The binder covered a surface of the target formed by several β-strands and their adjoining loops, where hydrophobic side chains lay among charged and polar ones. The target was a DUF493 domain-containing protein from Campylobacterota, and the binder was a nanobody of 118 residues, numbered sequentially and not by an antibody scheme.

Target sequence: METINEKLEKEELSYPRQWGFKIIGRDKEKLAAAVKEVLGHKEHLSSPGNASRTGKFHSHNASCHVESKEERDKLFKAFQDHEDVDMVI

Starting binder: QVKLEESGGGLVQAGGSLRLSCAASGSISSIGAMGWFRQAPGKEREFVADIMWNSGKTYYADSVKGRFTIYRDNYKNTVYLQMNSLKPEDTAVYYCNAVDFRTMYDYWGQGTQVTVSS

Predicted starting complex, target first:
Amino acid sequence: METINEKLEKEELSYPRQWGFKIIGRDKEKLAAAVKEVLGHKEHLSSPGNASRTGKFHSHNASCHVESKEERDKLFKAFQDHEDVDMVI
Amino acid sequence: QVKLEESGGGLVQAGGSLRLSCAASGSISSIGAMGWFRQAPGKEREFVADIMWNSGKTYYADSVKGRFTIYRDNYKNTVYLQMNSLKPEDTAVYYCNAVDFRTMYDYWGQGTQVTVSS
């Protein structure tokens, strides 16, 4: 996923739409749980991504339908603020 | 490509201090974390410390907490490891590591030797 800031500056996005999040953290299972915590009230996709070669970092992919930029930004912030998530892309 | 250049290693007596530096250059826009691993002879490479590039959050191996401090200089794209109260068991080759969070690819420096004598 491109950085959200770069994508928003280059094009006007229409809503409703599907939106994808990539979350990065140190514990594979806690990342999966973070997706359930943030998106569990919604229909969504959740799948493990890659690990760094040392195994220190993991990515996890999630996507869902969002009704507005406001909903997307709220979900992004919820992931970003999650204690087990080091970065959201 | 990302290039990591380490410096600051050397010989020091137990109880002493050293500061390691690692400068990153190249295609660094998606590097999300930088840090240090070390490898003593006959042992596996082990994690020492890292720092999240954007937030500045730090993480340390238990064996170095309270003695080592990792920090960064955003203008120089450089991470530092201040090593205080050094012990002979800290003797190792120290390797800088950077992780690209877009690809999950790791980059490594050449290593710098730290030797702590009693």

In the starting complex, target F57 was surrounded by binder A33 of CDR1, M52 of CDR2, and V99, F101 and M104 of CDR3. Binder D50 formed a salt bridge with target R26, while the nanobody's framework lay against target T54 and K56.

All structures and outcomes described here came from computational prediction, and none was confirmed by experiment. At each step, a script made one or two changes to the incumbent, the best design so far, and the result was compared with that incumbent.

## Step 1: M52→I + M104→W

The prediction for M52→I + M104→W was a better binder. In CDR2, isoleucine kept the methionine's contacts with target F57 and D86. In CDR3, tryptophan retained target N50, A51, S52, F57 and H58, and its broad ring also reached I24 and S59. Binder D50 came against target F57, and binder K57 formed a salt bridge with target D86. Neither change could be credited alone, and both were carried forward in the new incumbent.

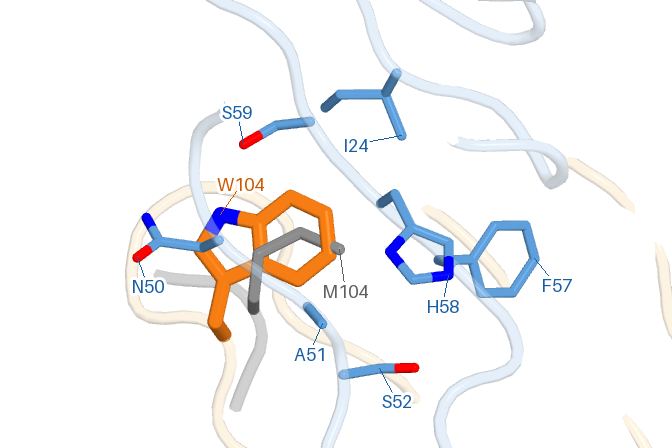
M104→W beside target I24, N50, F57 and S59, with the old side chain gray, the new one orange and target residues blue. The close-ups each come from a single predicted structure, whose polar contacts are dashed; some don't hold up in repeat predictions, and the text doesn't count them.

## Step 2: S29→G

Against the target, S29→G made for a binder of about the same predicted strength. Neither serine nor glycine at this CDR1 position held a lasting contact with the target, so the side chain probably had little to contribute. The change was not kept.

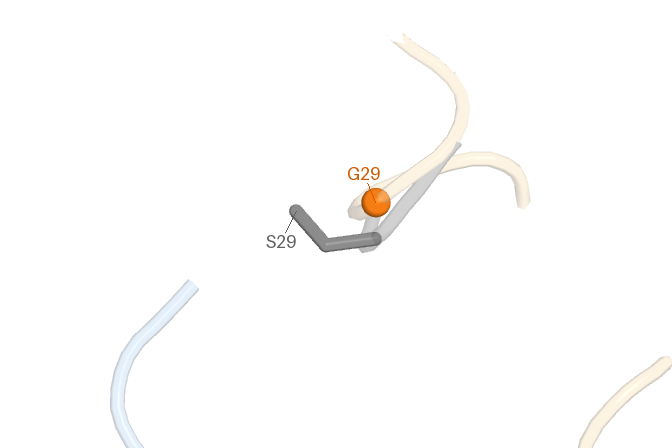
S29→G, with no target residue near enough to be drawn.

## Step 3: G32→Y

G32→Y was scored, and the computed verdict was a large loss. The CDR1 glycine had only grazed target M87, and with tyrosine the binder could not be placed reliably. There may have been no room for a ring, though no new contacts were available to confirm this. The incumbent stood.

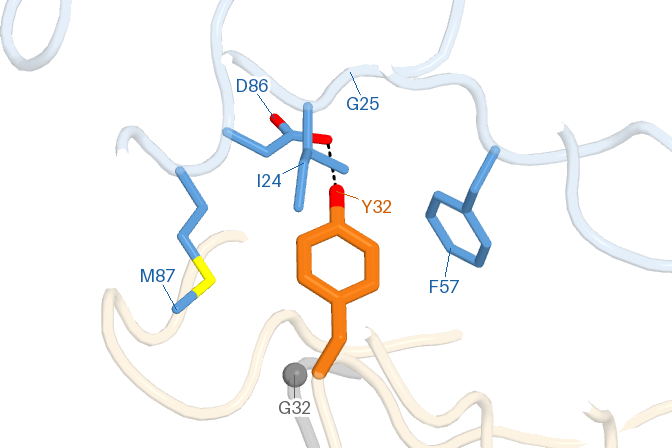
G32→Y near target I24, G25, F57, D86 and M87.

## Step 4: I52→S

Scoring I52→S suggested poorer predicted binding. Serine made hydrogen bonds to target R26 and D86 but gave up the isoleucine's packing against F57 and D86. The salt bridge from binder K57 to target D86 also disappeared, as did the contact of binder N54 with target M87. The new polar bonds apparently did not repay the lost packing, and I52 stayed.

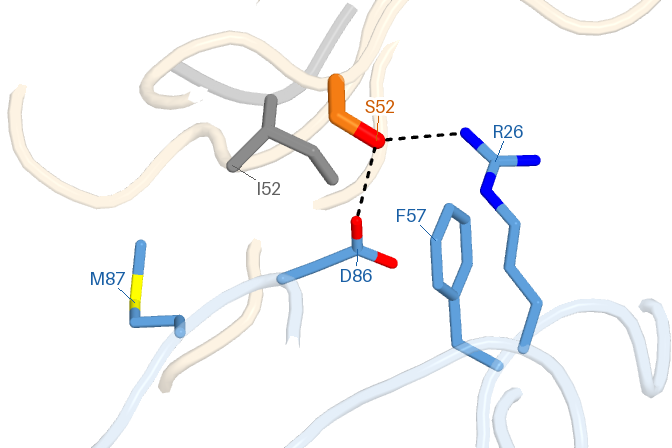
I52→S among target R26, F57, D86 and M87.

## Step 5: I52→V

The modelled consequence of I52→V was preserved binding. Valine, also branched and nonpolar but one carbon shorter, still rested on target F57 and D86. Binder Y59 gained a hydrogen bond to target D86, while binder V99 lost touch with target F57. The extra carbon seemed dispensable, but the incumbent was not replaced.

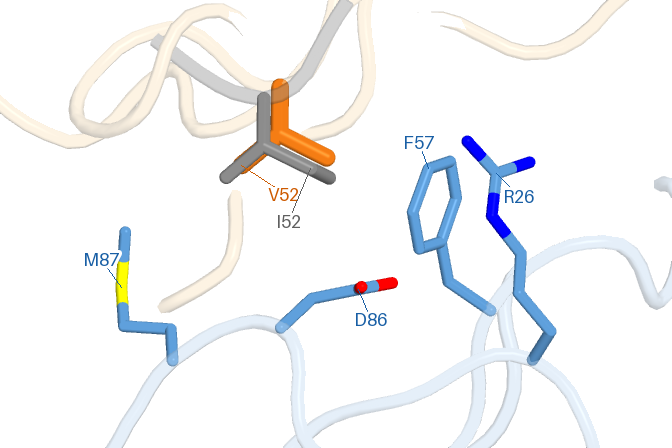
I52→V beside target R26, F57, D86 and M87.

## Step 6: I52→V + S55→T

When I52→V + S55→T was put into the binder, predicted affinity held. Valine again lay against target F57 and D86, and threonine in CDR2 merely brushed D86, as serine had. Since valine alone had been neutral, the added methyl group at binder position 55 appeared to matter little. Neither change was kept.

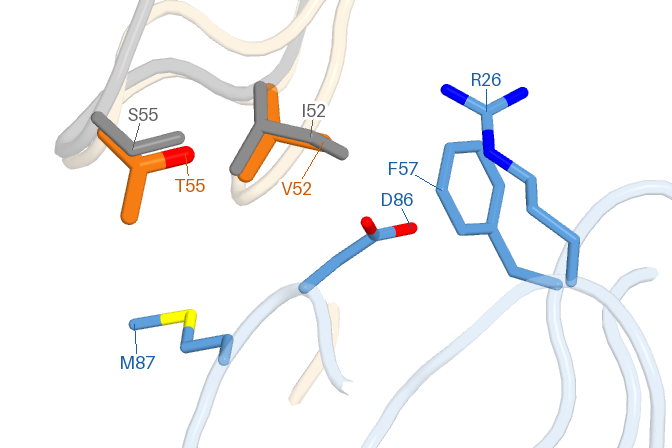
I52→V + S55→T with target R26, F57, D86 and M87.

## Step 7: W104→I

W104→I was predicted to be a roughly neutral change. Isoleucine kept contact with target I24, N50, A51, S52 and S59 but did not reach F57 or H58, and binder K57 lost its salt bridge to target D86. A smaller hydrophobic side chain thus seemed able to serve this patch without an aromatic ring. The incumbent retained W104.

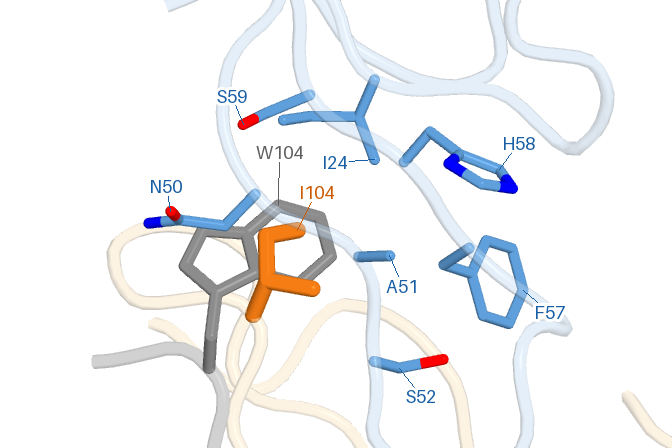
W104→I against target I24, N50, F57, H58 and S59.

## Step 8: W104→H

Against the target, W104→H made for a far worse binder in the prediction. Histidine touched target N50, A51 and S52 and hydrogen-bonded to S59, but lost I24, F57 and H58. Isoleucine had shed the latter two without penalty, which pointed to histidine's polarity or the loss of target I24 as the likelier cause. The change was discarded.

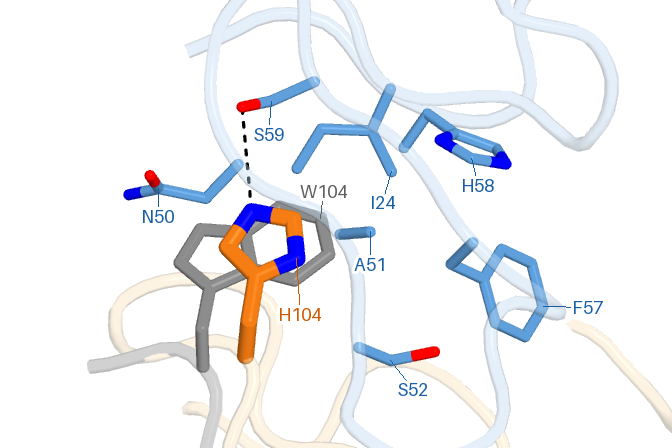
W104→H against target I24, N50, S52, F57 and S59.

## Step 9: I52→F + W104→M

On scoring I52→F + W104→M, the verdict was a large predicted loss. Both original side chains had lain on target F57, and the variant had no dependable docked arrangement. The pair put a rigid ring into CDR2 and restored the starting methionine in CDR3, but their effects could not be separated. The incumbent remained.

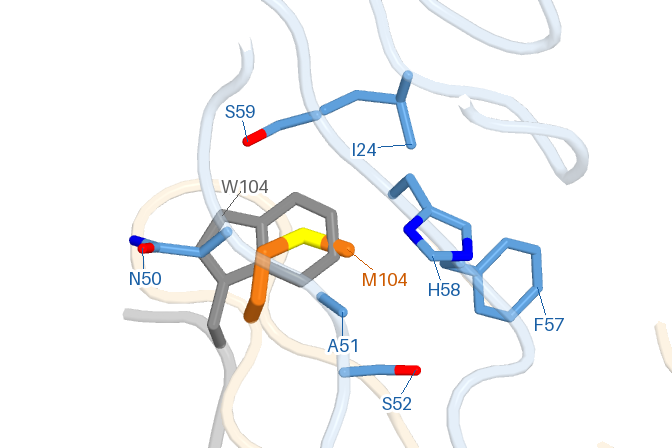
W104→M with target I24, N50, F57 and H58.

## Step 10: F101→Y

Scoring F101→Y suggested much poorer binding in the model. The CDR3 phenylalanine had sat against target I24, F57 and M87, whereas tyrosine met M87 and I89. Binder N54 also lost target M87, and new contacts from binder D50 and Y59 did not compensate. The hydroxyl was probably unwelcome in this hydrophobic cluster and displaced the ring. F101 was retained.

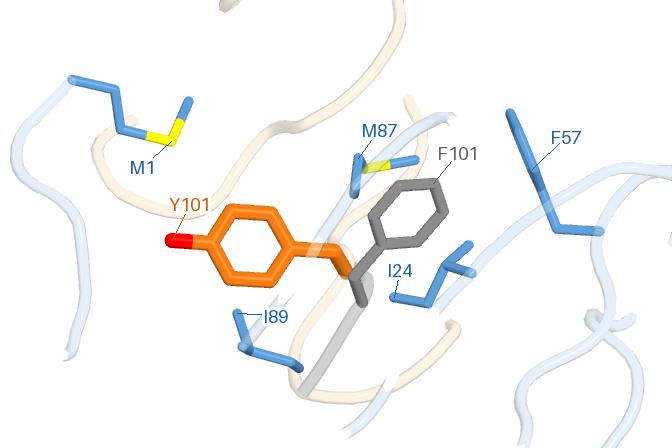
F101→Y among target I24, F57, M87 and I89.

## Step 11: D50→I + I52→W

The computed consequence of D50→I + I52→W was greatly weakened binding. The first change removed the charge that had paired with target R26, and the second added bulk where isoleucine had met target F57 and D86. No trustworthy complex emerged, and either CDR2 change could have been responsible. Both were dropped.

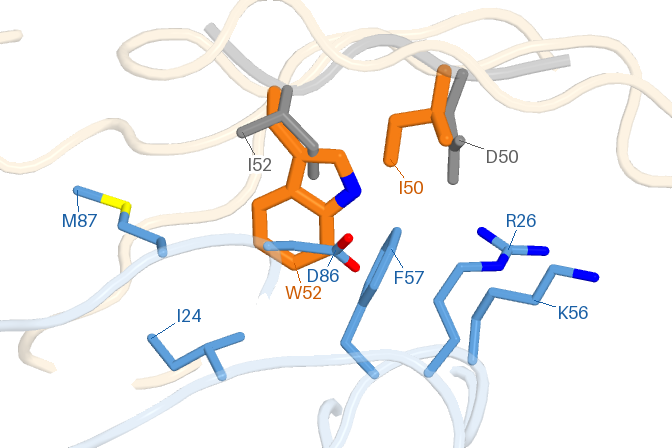
D50→I + I52→W near target R26, K56, F57 and D86.

## Step 12: F101→R

With F101→R in the binder, predicted affinity fell. Arginine only skimmed target I24, M87 and I89, and the phenylalanine's contact with target F57 was gone. A flexible, charged side chain was presumably a poor substitute for a flat nonpolar ring on this surface. The incumbent was unchanged.

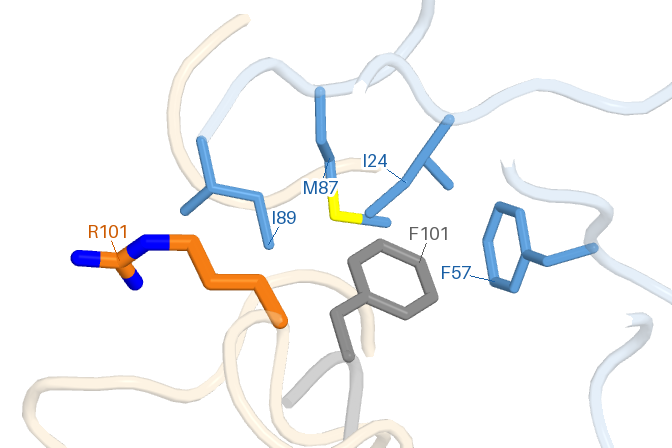
F101→R among target I24, F57, M87 and I89.

## Step 13: D50→E + W104→H

The prediction for D50→E + W104→H was a far worse binder. Glutamate kept the charge that had faced target R26 but lengthened the side chain, and histidine replaced the broad ring lying on target I24 and F57. The binder's placement became uncertain. Because W104→H alone had already been very damaging, little could be concluded about glutamate. Neither change was adopted.

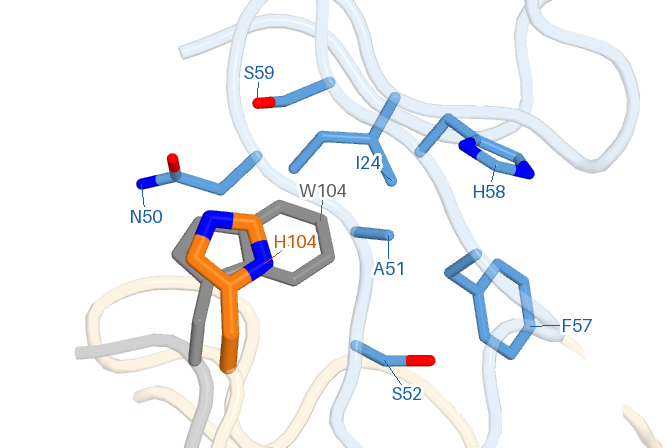
W104→H beside target I24, N50, F57 and S59.

## Step 14: V99→K + F101→R

Against the target, V99→K + F101→R made for a much weaker predicted binder. Two nonpolar CDR3 residues that had touched target F57 became positively charged, and no reliable binding mode was found. The loss exceeded that of F101→R alone, suggesting that lysine added harm, at least alongside arginine. The pair was rejected.

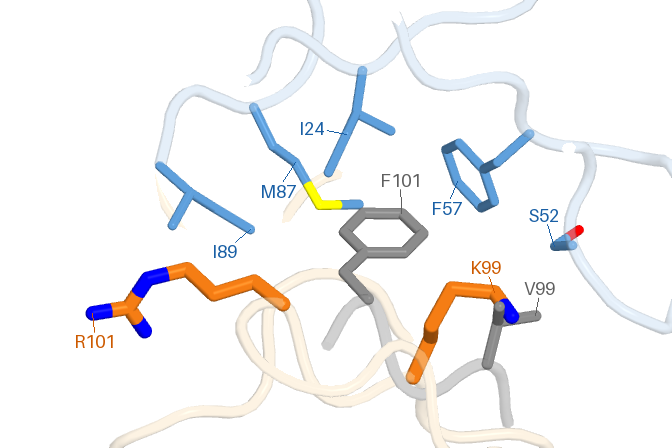
V99→K + F101→R with target I24, S52, F57 and M87.

## Step 15: D50→N + S55→T

D50→N + S55→T was scored as a large loss in predicted binding. Binder D50 had paired with target R26, whereas binder S55 had scarcely met the target, and the variant could not be docked with confidence. As S55→T had been tolerated in step 6, the likelier cause was the neutral asparagine, which resembles aspartate in shape but cannot form a salt bridge. The incumbent stood.

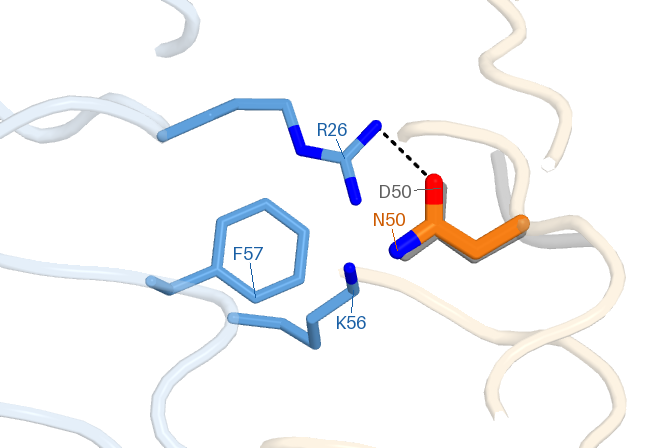
D50→N near target R26, K56 and F57.

## Step 16: F101→H

Scoring F101→H pointed to poorer predicted binding. Histidine stayed against target F57 and M87 but no longer reached I24, and binder W104 lost contact with target N50. The smaller, more polar ring probably covered the hydrophobic cluster less well than phenylalanine, which was kept.

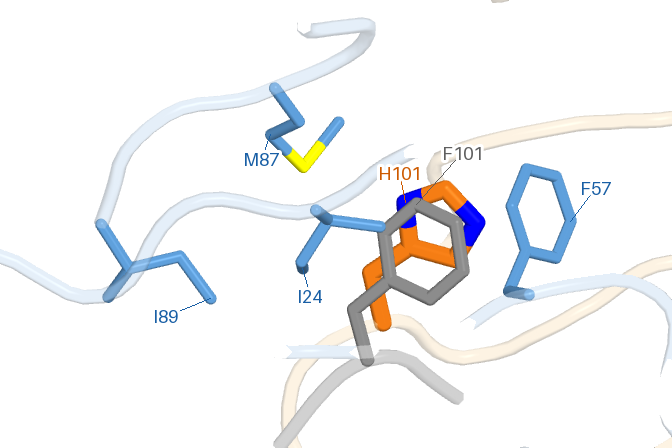
F101→H beside target I24, F57, M87 and I89.

## Step 17: D106→Y

The predicted consequence of D106→Y was sharply weakened binding. The CDR3 aspartate had touched target R53 and hydrogen-bonded to its backbone. Tyrosine lay along target S52, R53 and T54, with hydrogen bonds to S52 and T54, while binder D50, N54 and W108 lost their respective contacts with target F57, M87 and T54. The local contacts did not explain so large a loss, although the bulky ring may have shifted the binder. The change was discarded.

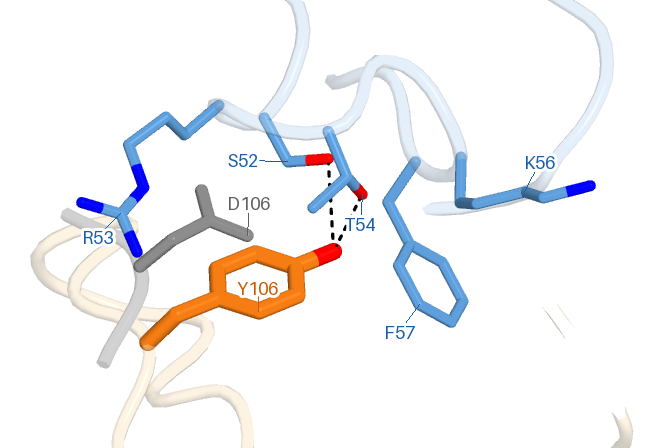
D106→Y along target S52, R53, T54 and K56.

## Step 18: I52→Y + W104→M

When I52→Y + W104→M was introduced, computed affinity fell. Tyrosine kept target F57 and D86, reached R26, and hydrogen-bonded to R26 and D86. Methionine lacked the tryptophan's contacts with target H58 and S59. The loss could not be assigned to either change, but it was milder than in step 9, perhaps because the tyrosine hydroxyl found polar partners that phenylalanine could not use. The incumbent remained.

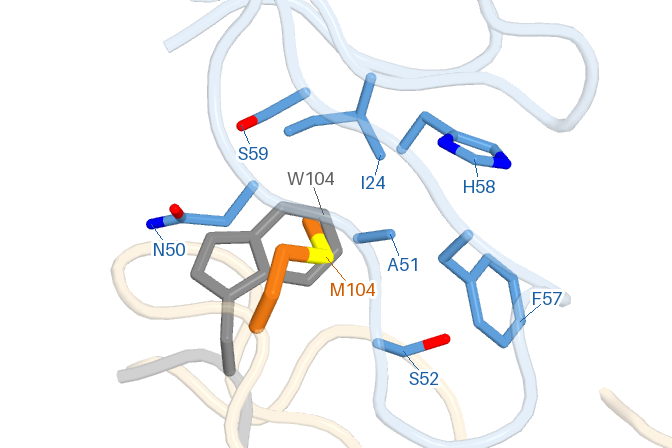
W104→M against target I24, F57, H58 and S59.

## Step 19: V99→F

V99→F was predicted to give a better binder. Valine in CDR3 had touched only target F57, while phenylalanine reached S52 as well, probably filling space that the smaller residue had left open. Binder D50 traded its contact with target F57 for a salt bridge to K56, binder Y59 hydrogen-bonded to target D86, and binder D106 released target R53. Similar gains by D50 and Y59 had appeared in poorer variants, so the ring's own packing seemed the more plausible explanation. The change was carried forward.

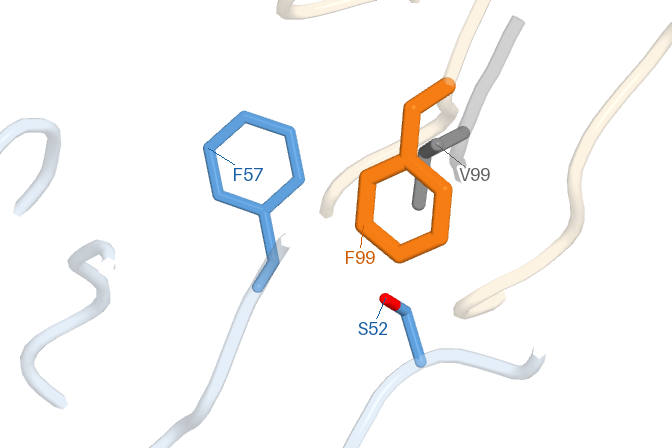
V99→F beside target S52 and F57.

## The resulting design

The best design overall carried M52→I + V99→F + M104→W. It was predicted to bind far better than the starting design, and its interface was modelled with confidence.

Final binder: QVKLEESGGGLVQAGGSLRLSCAASGSISSIGAMGWFRQAPGKEREFVADIIWNSGKTYYADSVKGRFTIYRDNYKNTVYLQMNSLKPEDTAVYYCNAFDFRTWYDYWGQGTQVTVSS

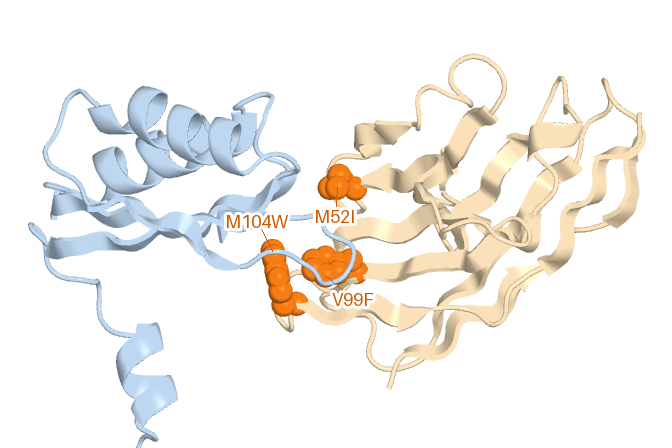
The whole final complex, with the target pale blue, the binder pale orange and the side chains that differ from the start as orange spheres.

Overall, the predictions favored hydrophobic coverage of target F57 and the neighboring I24 and M87, supplied mainly by binder positions 52, 99, 101 and 104. Position 101 was strict, with phenylalanine preferred to tyrosine, histidine and arginine. Position 99 did better with phenylalanine than with valine. Position 104 accepted tryptophan or isoleucine, and position 52 was well served by a compact, branched isoleucine or valine. Beside this core, the favored design kept aspartate at binder position 50, facing target R26 and K56. Every variant that replaced it fared far worse, although each also carried a second change.

The predictions disfavored polar or charged side chains in the hydrophobic core, and tyrosine at binder positions 32 and 106. Aromatic residues at position 52, tested only in pairs, also warranted caution. New hydrogen bonds did not rescue variants that gave up packing, so the preferred binder had a close nonpolar fit around target F57, with complementary charge at its edge.